Substitutions in a nanobody against a Thauera antitoxin domain protein

The target is the antitoxin Xre/MbcA/ParS-like toxin-binding domain-containing protein from Thauera: MLEAGEDAKRLILAGDDMLTVSVAAALTGCSVYELSRRRRSNLVLALSVLPGEGVGAYRFPAFQFEPRVCEVMPQLLALIGPGRAWQLYDFLRHPEPLLQGCIPLDLLRCGRAAEVMHVARSAARLEQGAH

The starting nanobody, numbered sequentially along its chain, is: QVQLQESGGGLVQPGGSLRLSCAASGDISSFDLTGWYRQSPGKQRELVATIEGDGRTYHVYSVKGRFTISRENAKNAWYLQMNSLKPEDTGVYYCHAMTDDDSSSWGQGTQVTVSS

Predicted complex (target, then binder):
Amino acid sequence: MLEAGEDAKRLILAGDDMLTVSVAAALTGCSVYELSRRRRSNLVLALSVLPGEGVGAYRFPAFQFEPRVCEVMPQLLALIGPGRAWQLYDFLRHPEPLLQGCIPLDLLRCGRAAEVMHVARSAARLEQGAH
Amino acid sequence: QVQLQESGGGLVQPGGSLRLSCAASGDISSFDLTGWYRQSPGKQRELVATIEGDGRTYHVYSVKGRFTISRENAKNAWYLQMNSLKPEDTGVYYCHAMTDDDSSSWGQGTQVTVSS
């Protein structure tokens, strides 16, 4: 990732849909400590510009807490695995050829989670070379 | 311990507006997060909007563009401007505050009814 990619990440994380830990904890009804524990355990999607930045550098995309999205987030996080938060974010936010150019997040919001999960499993196997 | 009191609730027709106020009994400048929650009939209490000490706001998807949170530290108060009200906005609205040590304070709630 070149320096320009870090600047793009900074712009994304400055958006009003990228929650601090305090706001995300308020939204989910848990303590800041519990949300931080979920982040460390790969139980919630959290993004930072660089790995290993302080805890205050993480932002939590708000879309993951919407009812139709939150239902599948544990499965998506488990599928992608720890340390790949940006890959999951990018998958959810960009047009996917295997979904006929639809944005996976939009399909989740419309109740088409099964289609999204099928493609996510296929993409994960190809990236892992799982044979 | 800081006490919170809501005001501004009431009965309104769909499409109408209300402005909720939360008054705190003490200095709110140390509150990291202040906000509004609501509890609709048959549902759990849910977040509506937050405003952090530095002025950064968040509004949940269902109210974004219709509701606006604001905060006046000098008056120890924060507000929720609710426009384009819908029947599904009916519920008891609570103000909430959280300090940097993760302590919470809640108001007693104010009823908002959007009748149709």

All structures and binding changes here come from a computational model assessing predicted interfaces, and none is measured.

How would R56->L, in the binder's CDR2, change its predicted engagement with the target?

Result: It greatly weakens predicted engagement. R56 hydrogen bonds to the backbone of target loop residues G15 and M18, despite lying near the target's positively charged R59. Leucine has no side-chain donor for those bonds, which may be why the model cannot place the variant reliably. The starting design remains the current lead.

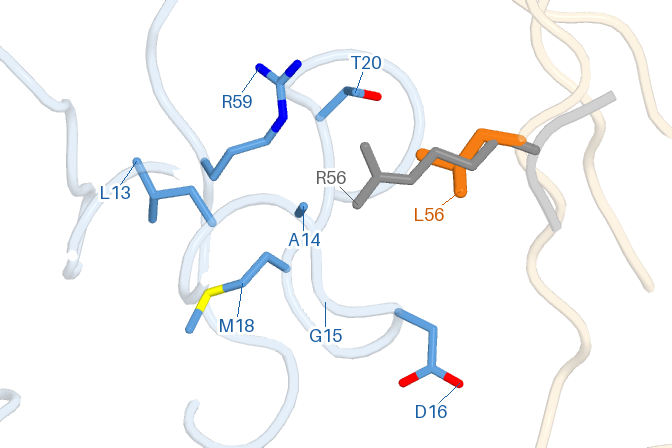
R56->L near target G15, M18 and R59, with the old side chain gray, the new one orange and target residues blue. Dashes in these pictures mark polar contacts in a single prediction; the text counts only contacts that most of the models share.

Does the CDR2 variant T50->S represent an improvement in predicted binding?

Result: No; predicted binding is neither better nor worse. Threonine only grazes target V23, as does serine, so the missing methyl group seems to matter little. T50 stays.

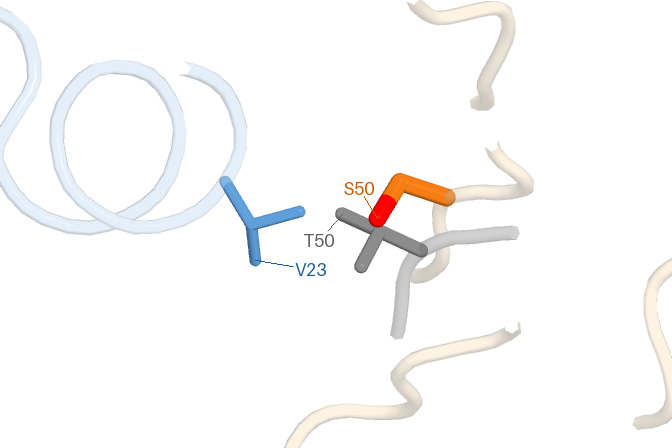
T50->S beside target V23.

Which better describes Y58->H, also in CDR2: a stronger predicted binder than the current lead, or a weaker one?

Result: A much weaker one in the model. Y58 rests against a hydrophobic patch formed by target L19, V23, L27 and A62. Histidine is smaller and more polar, so it probably covers that patch poorly, and no dependable complex emerges. The tyrosine stays.

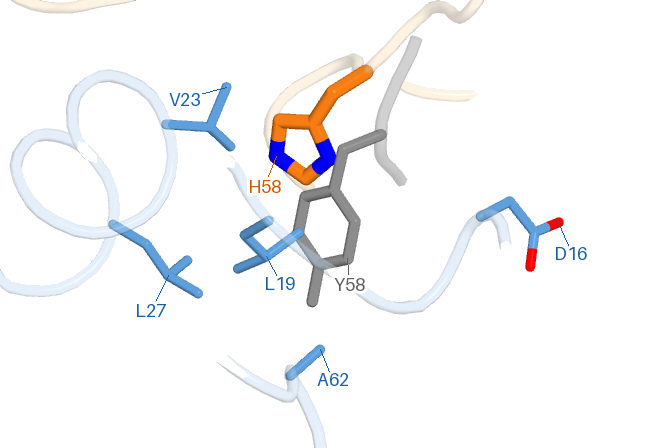
Y58->H among target L19, V23, L27 and A62.

What would the CDR2 substitution E52->R do to modelled engagement?

Result: It weakens modelled engagement sharply, leaving the binder's position uncertain. E52 hydrogen bonds to target T20 and lies against both T20 and V23. Arginine is longer, reverses the charge and offers donors where glutamate offers acceptors, any of which could spoil the fit. E52 is kept.

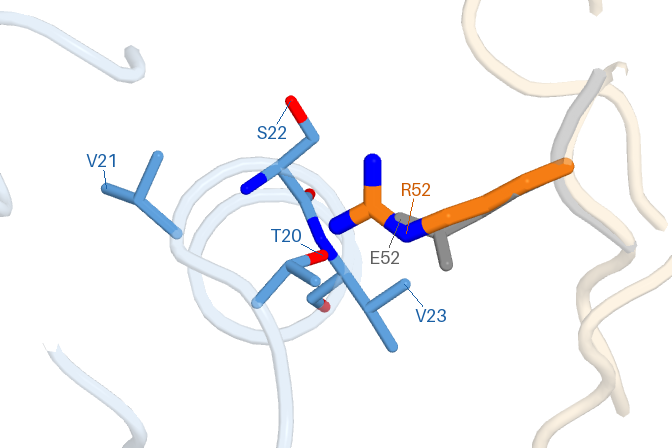
E52->R, overlaid on the earlier design's pose, near target T20, S22 and V23.

Is R56->W an improvement in expected binding?

Result: No, a large predicted regression, with no trustworthy binding arrangement. Tryptophan has one donor, but it is fixed in a bulky ring. It likely cannot reach the backbone of target G15 and M18 as the flexible arginine does. The substitution is dropped.

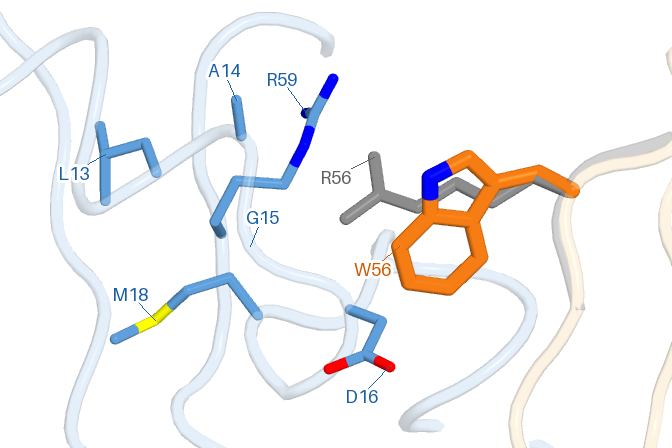
R56->W, overlaid on the earlier design's pose, near target G15, M18 and R59.

Is E52->N predicted to bind more strongly than the current lead, or more weakly?

Result: Far more weakly, and the model settles on no clear placement. Asparagine can form hydrogen bonds, but it is shorter than glutamate and uncharged. Polarity alone thus appears insufficient to replace the contacts with target T20 and V23. The current lead stands.

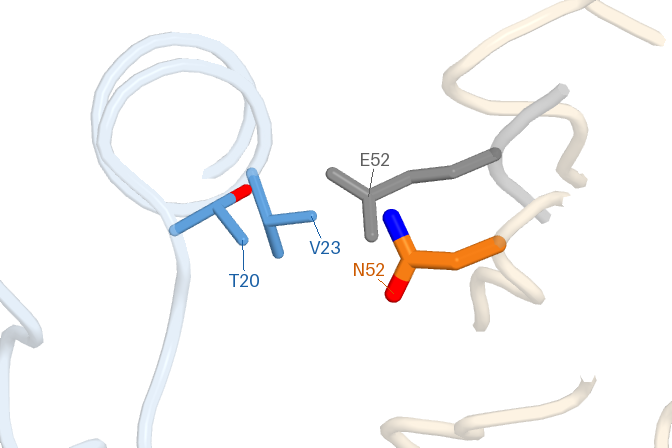
E52->N beside target T20 and V23.

How would Y58->D alter computed engagement with the target?

Result: It greatly reduces computed engagement. A short, charged side chain replaces the ring that covered target L19, V23, L27 and A62. Burying a carboxylate against nonpolar groups is costly, a plausible reason that no convincing complex forms. Y58 is retained.

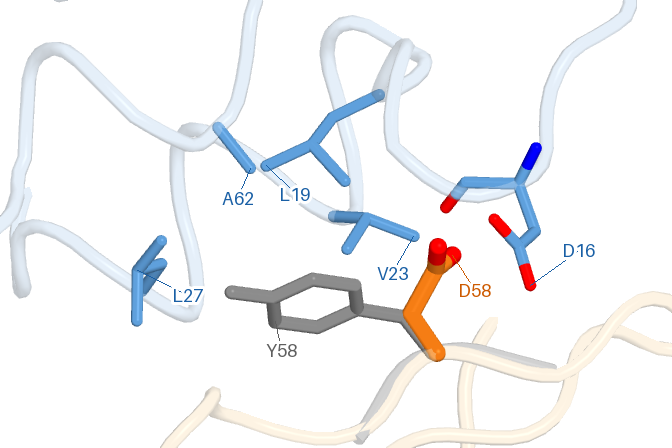
Y58->D, overlaid on the earlier design's pose, among target L19, V23, L27 and A62.

Does combining L33->F in CDR1 with Y58->N improve predicted binding?

Result: No, predicted binding is far worse, and the docking is unreliable. The binder's L33 sits against S22 and V23 on a target helix, where phenylalanine adds bulk, while asparagine removes the ring at binder position 58. Earlier rounds make the lost ring a likely culprit, but the two effects cannot be separated. Neither substitution is kept.

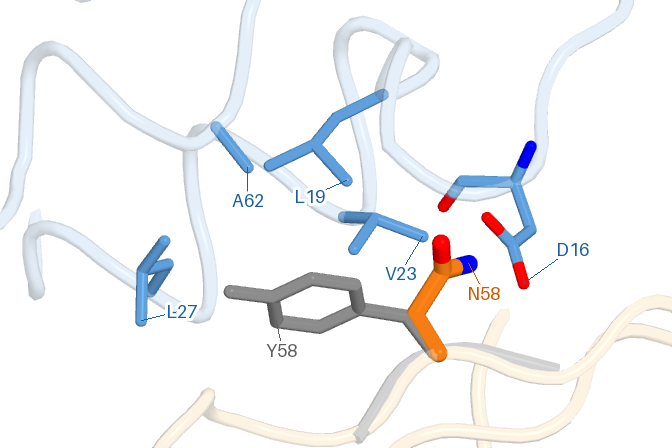
Y58->N, overlaid on the earlier design's pose, among target L19, V23, L27 and A62.

Which is E52->K in the model: a stronger binder than the current lead, or a weaker one?

Result: A far weaker predicted binder, without a well-defined position on the target. Lysine cannot accept a hydrogen bond from target T20. With arginine and asparagine also faring badly, the site appears to need glutamate's combination of reach and negative charge. E52 remains.

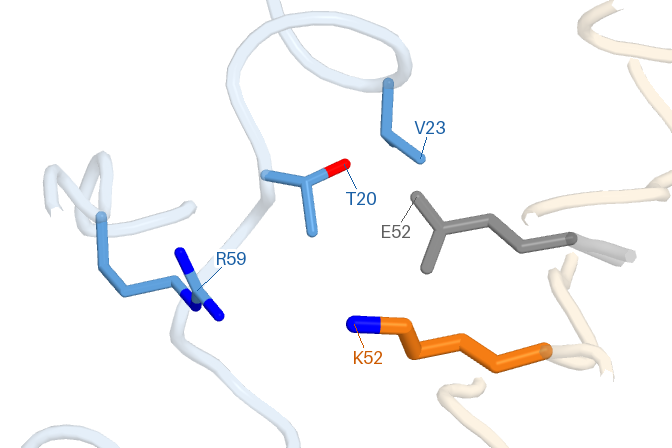
E52->K near target T20, V23 and R59.

How would R56->K change the binder's predicted engagement?

Result: It strengthens predicted engagement. Lysine keeps the hydrogen bond to the backbone of target M18, loses the one to G15 and still lies near target R59. These contacts do not explain the gain, though they suggest that a long, flexible donor suits this loop. The K56 variant becomes the current lead.

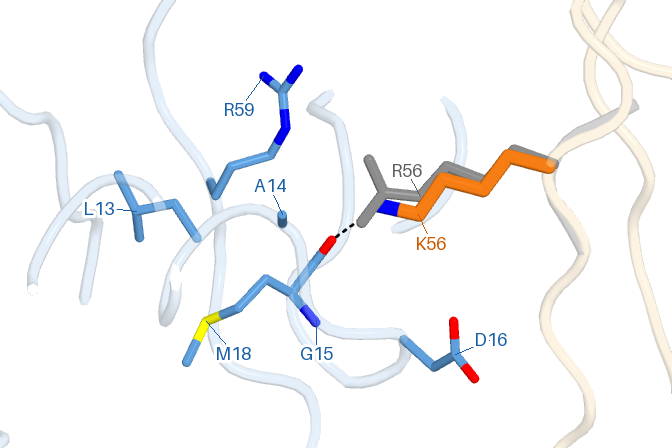
R56->K near target G15, M18 and R59.

Do F31->I in CDR1 and D101->E in CDR3 together improve modelled binding?

Result: No, they bring a large predicted regression, and the complex can no longer be modelled with confidence. Neither original residue touches the target consistently, so the contacts offer no explanation. An altered binder loop shape is possible, but this round cannot say which substitution is responsible. Both are discarded.

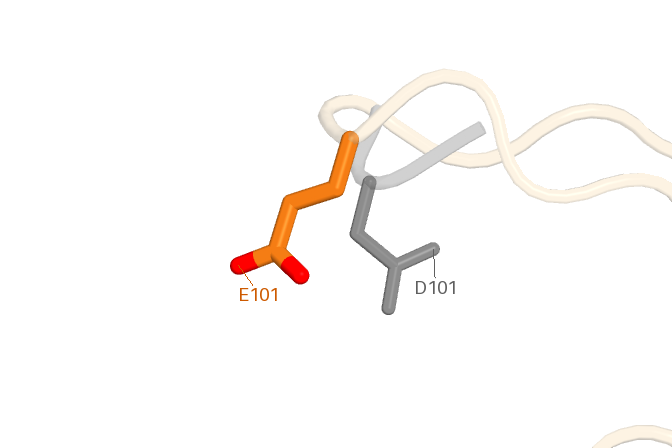
D101->E, with no target residue close enough to be drawn.

With K56->R and the CDR3 substitution D102->Y, is the binder expected to be stronger than the current lead, or weaker?

Result: It is expected to be much stronger. D102 only brushed target S31 and V32, whereas tyrosine settles against V32, a nonpolar side chain better matched by a ring than by a carboxylate. The binder's M98 gains contact with target S22, while Y58 loses contact with target A62. The restored R56 lies near target R59 but shows no steady backbone bond in this round.

Because arginine is back, this variant differs from the starting design only by D102->Y, so the tyrosine accounts for its predicted advantage over the start. The variant becomes the current lead, carrying R56 and Y102.

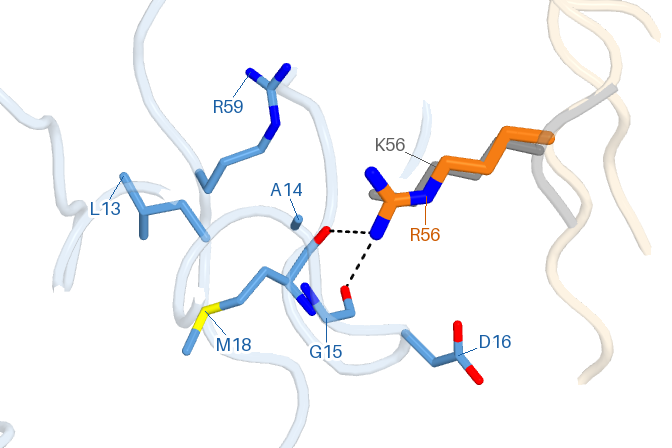
K56->R near target G15, M18 and R59.

What would Y58->S do to computed engagement?

Result: It weakens computed engagement severely, and the binder has no reliable placement. Serine keeps a hydroxyl but lacks the ring that covers target L19, V23 and L27. Even with Y102 present, that patch seems to need a large nonpolar partner. The current lead is unchanged.

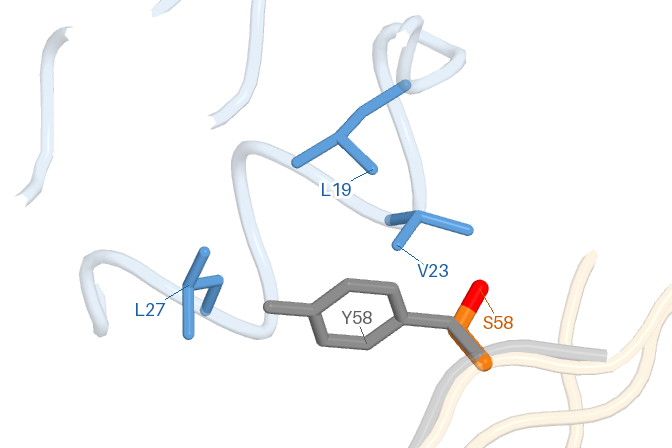
Y58->S, overlaid on the earlier design's pose, near target L19, V23 and L27.

Does the CDR3 pair D101->E and S103->T represent an improvement in predicted binding?

Result: No; predicted binding stays about level. Neither position makes lasting contact with the target before or after. The binder's framework residue Y37 picks up contact with target A26, without an evident benefit. The pair is not carried forward.

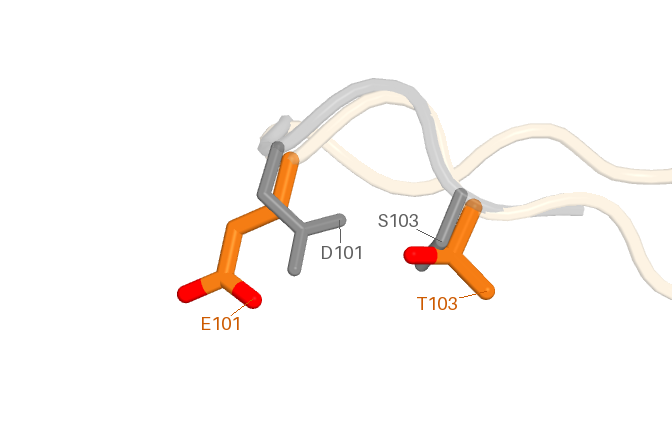
D101->E and S103->T, with no target residue near enough to be drawn.

Do F31->I and Y102->R together give a stronger predicted binder than the current lead, or a weaker one?

Result: A much weaker one in the model. R102 still lies against target V32 and adds a hydrogen bond to target S22, but the binder's D32 loses its own bond to S22, and M98 loses contact there too. Arginine may be displacing useful partners. However, F31->I, though still away from the target, has now appeared in two poor variants, so the cause is unresolved. F31 and Y102 stay.

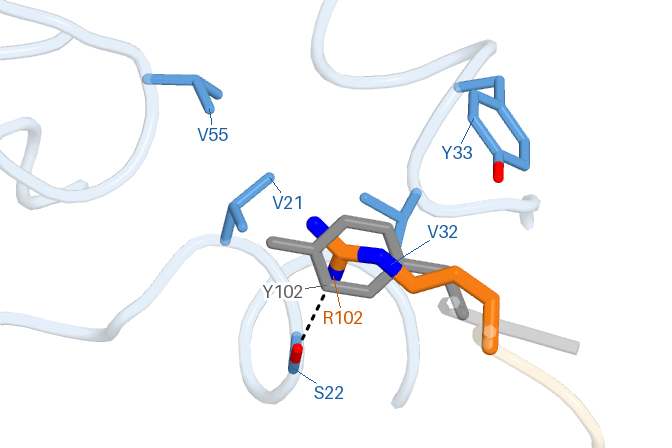
Y102->R near target S22, V32 and Y33.

How would D101->E alone change modelled engagement?

Result: It leaves modelled engagement essentially unchanged, and neither acidic residue holds a contact with the target. This points toward F31->I as the cause of the earlier regression with D101->E, although that round used a different lead and F31->I has not been tried alone. D101 stays.

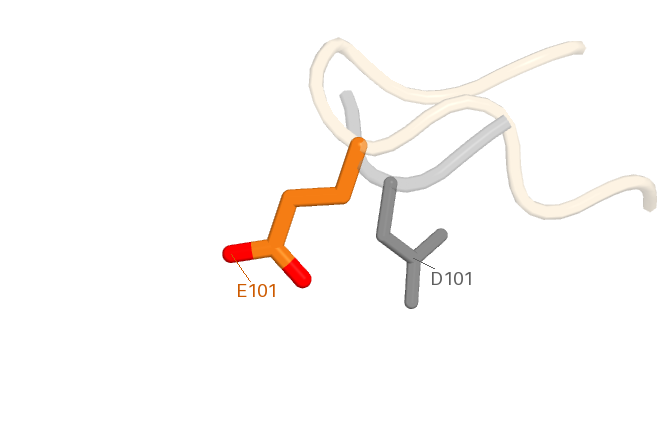
D101->E, with no target residue close enough to be shown.

Is D32->E, in the binder's CDR1, an improvement in expected binding?

Result: Yes, a predicted improvement. Glutamate preserves the hydrogen bond to target S22 and now also nestles against that residue. Elsewhere, the binder's Y37 meets target A26, and the backbone of D101 hydrogen bonds to target Y33. The extra methylene may let the binder keep its bond to S22 while seating more closely. This variant becomes the current lead.

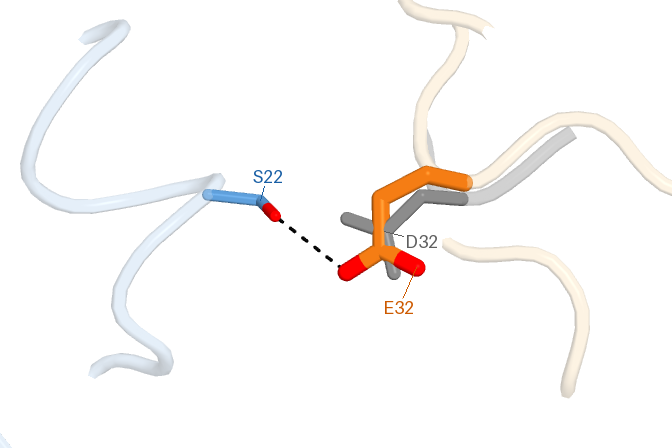
D32->E beside target S22.

Which better describes Y58->F: a stronger predicted binder than the current lead, or a weaker one?

Result: Neither; it is predicted to bind about equivalently. Phenylalanine covers target L19, V23 and L27 as tyrosine does, suggesting that the ring matters and the hydroxyl is dispensable. The contacts of binder Y37 with target A26 and of binder E52 against target T20 fade, as does the D101 backbone bond to target Y33, with little apparent cost. Y58 is kept.

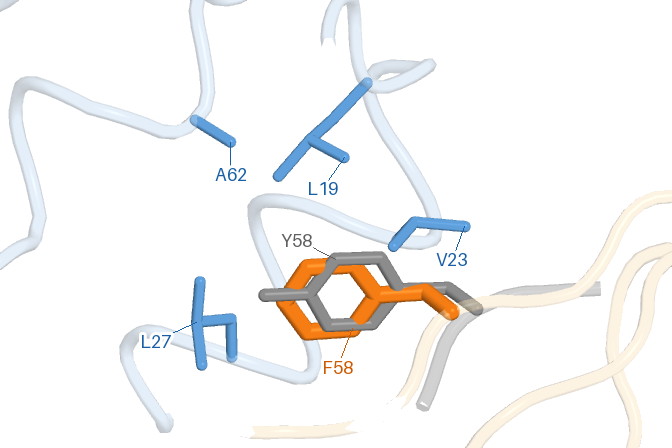
Y58->F among target L19, V23, L27 and A62.

The best design overall carries D32->E and D102->Y. It has a confidently modelled interface and is predicted to bind far better than the start. Its sequence is: QVQLQESGGGLVQPGGSLRLSCAASGDISSFELTGWYRQSPGKQRELVATIEGDGRTYHVYSVKGRFTISRENAKNAWYLQMNSLKPEDTGVYYCHAMTDDYSSSWGQGTQVTVSS

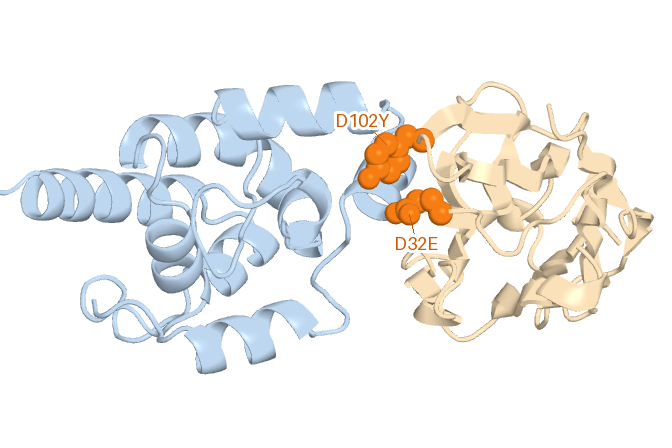
The whole final complex, with the target pale blue, the binder pale orange and the side chains that differ from the start as orange spheres.

Against this target, the predictions favor a large hydrophobic ring, tyrosine or phenylalanine, at binder position 58 to cover target L19, V23 and L27. They favor glutamate at 52 for target T20, and a long, flexible donor, arginine or lysine, at 56 for the loop backbone around target M18. Glutamate is preferred to aspartate at 32, facing target S22, and tyrosine at 102 lies against target V32 and Y33. The binder's L33, Y37, L47 and M98 supply further contacts around target S22, V23, A26, L27 and V32, though none was varied alone.

The predictions argue against small or polar replacements for the ring at 58, positive or shorter amide side chains at 52, and leucine or tryptophan at 56. F31->I and Y102->R deserve caution, although each was tried only in combination. Conservative substitutions at 50, 101 and 103 offer little predicted gain or loss.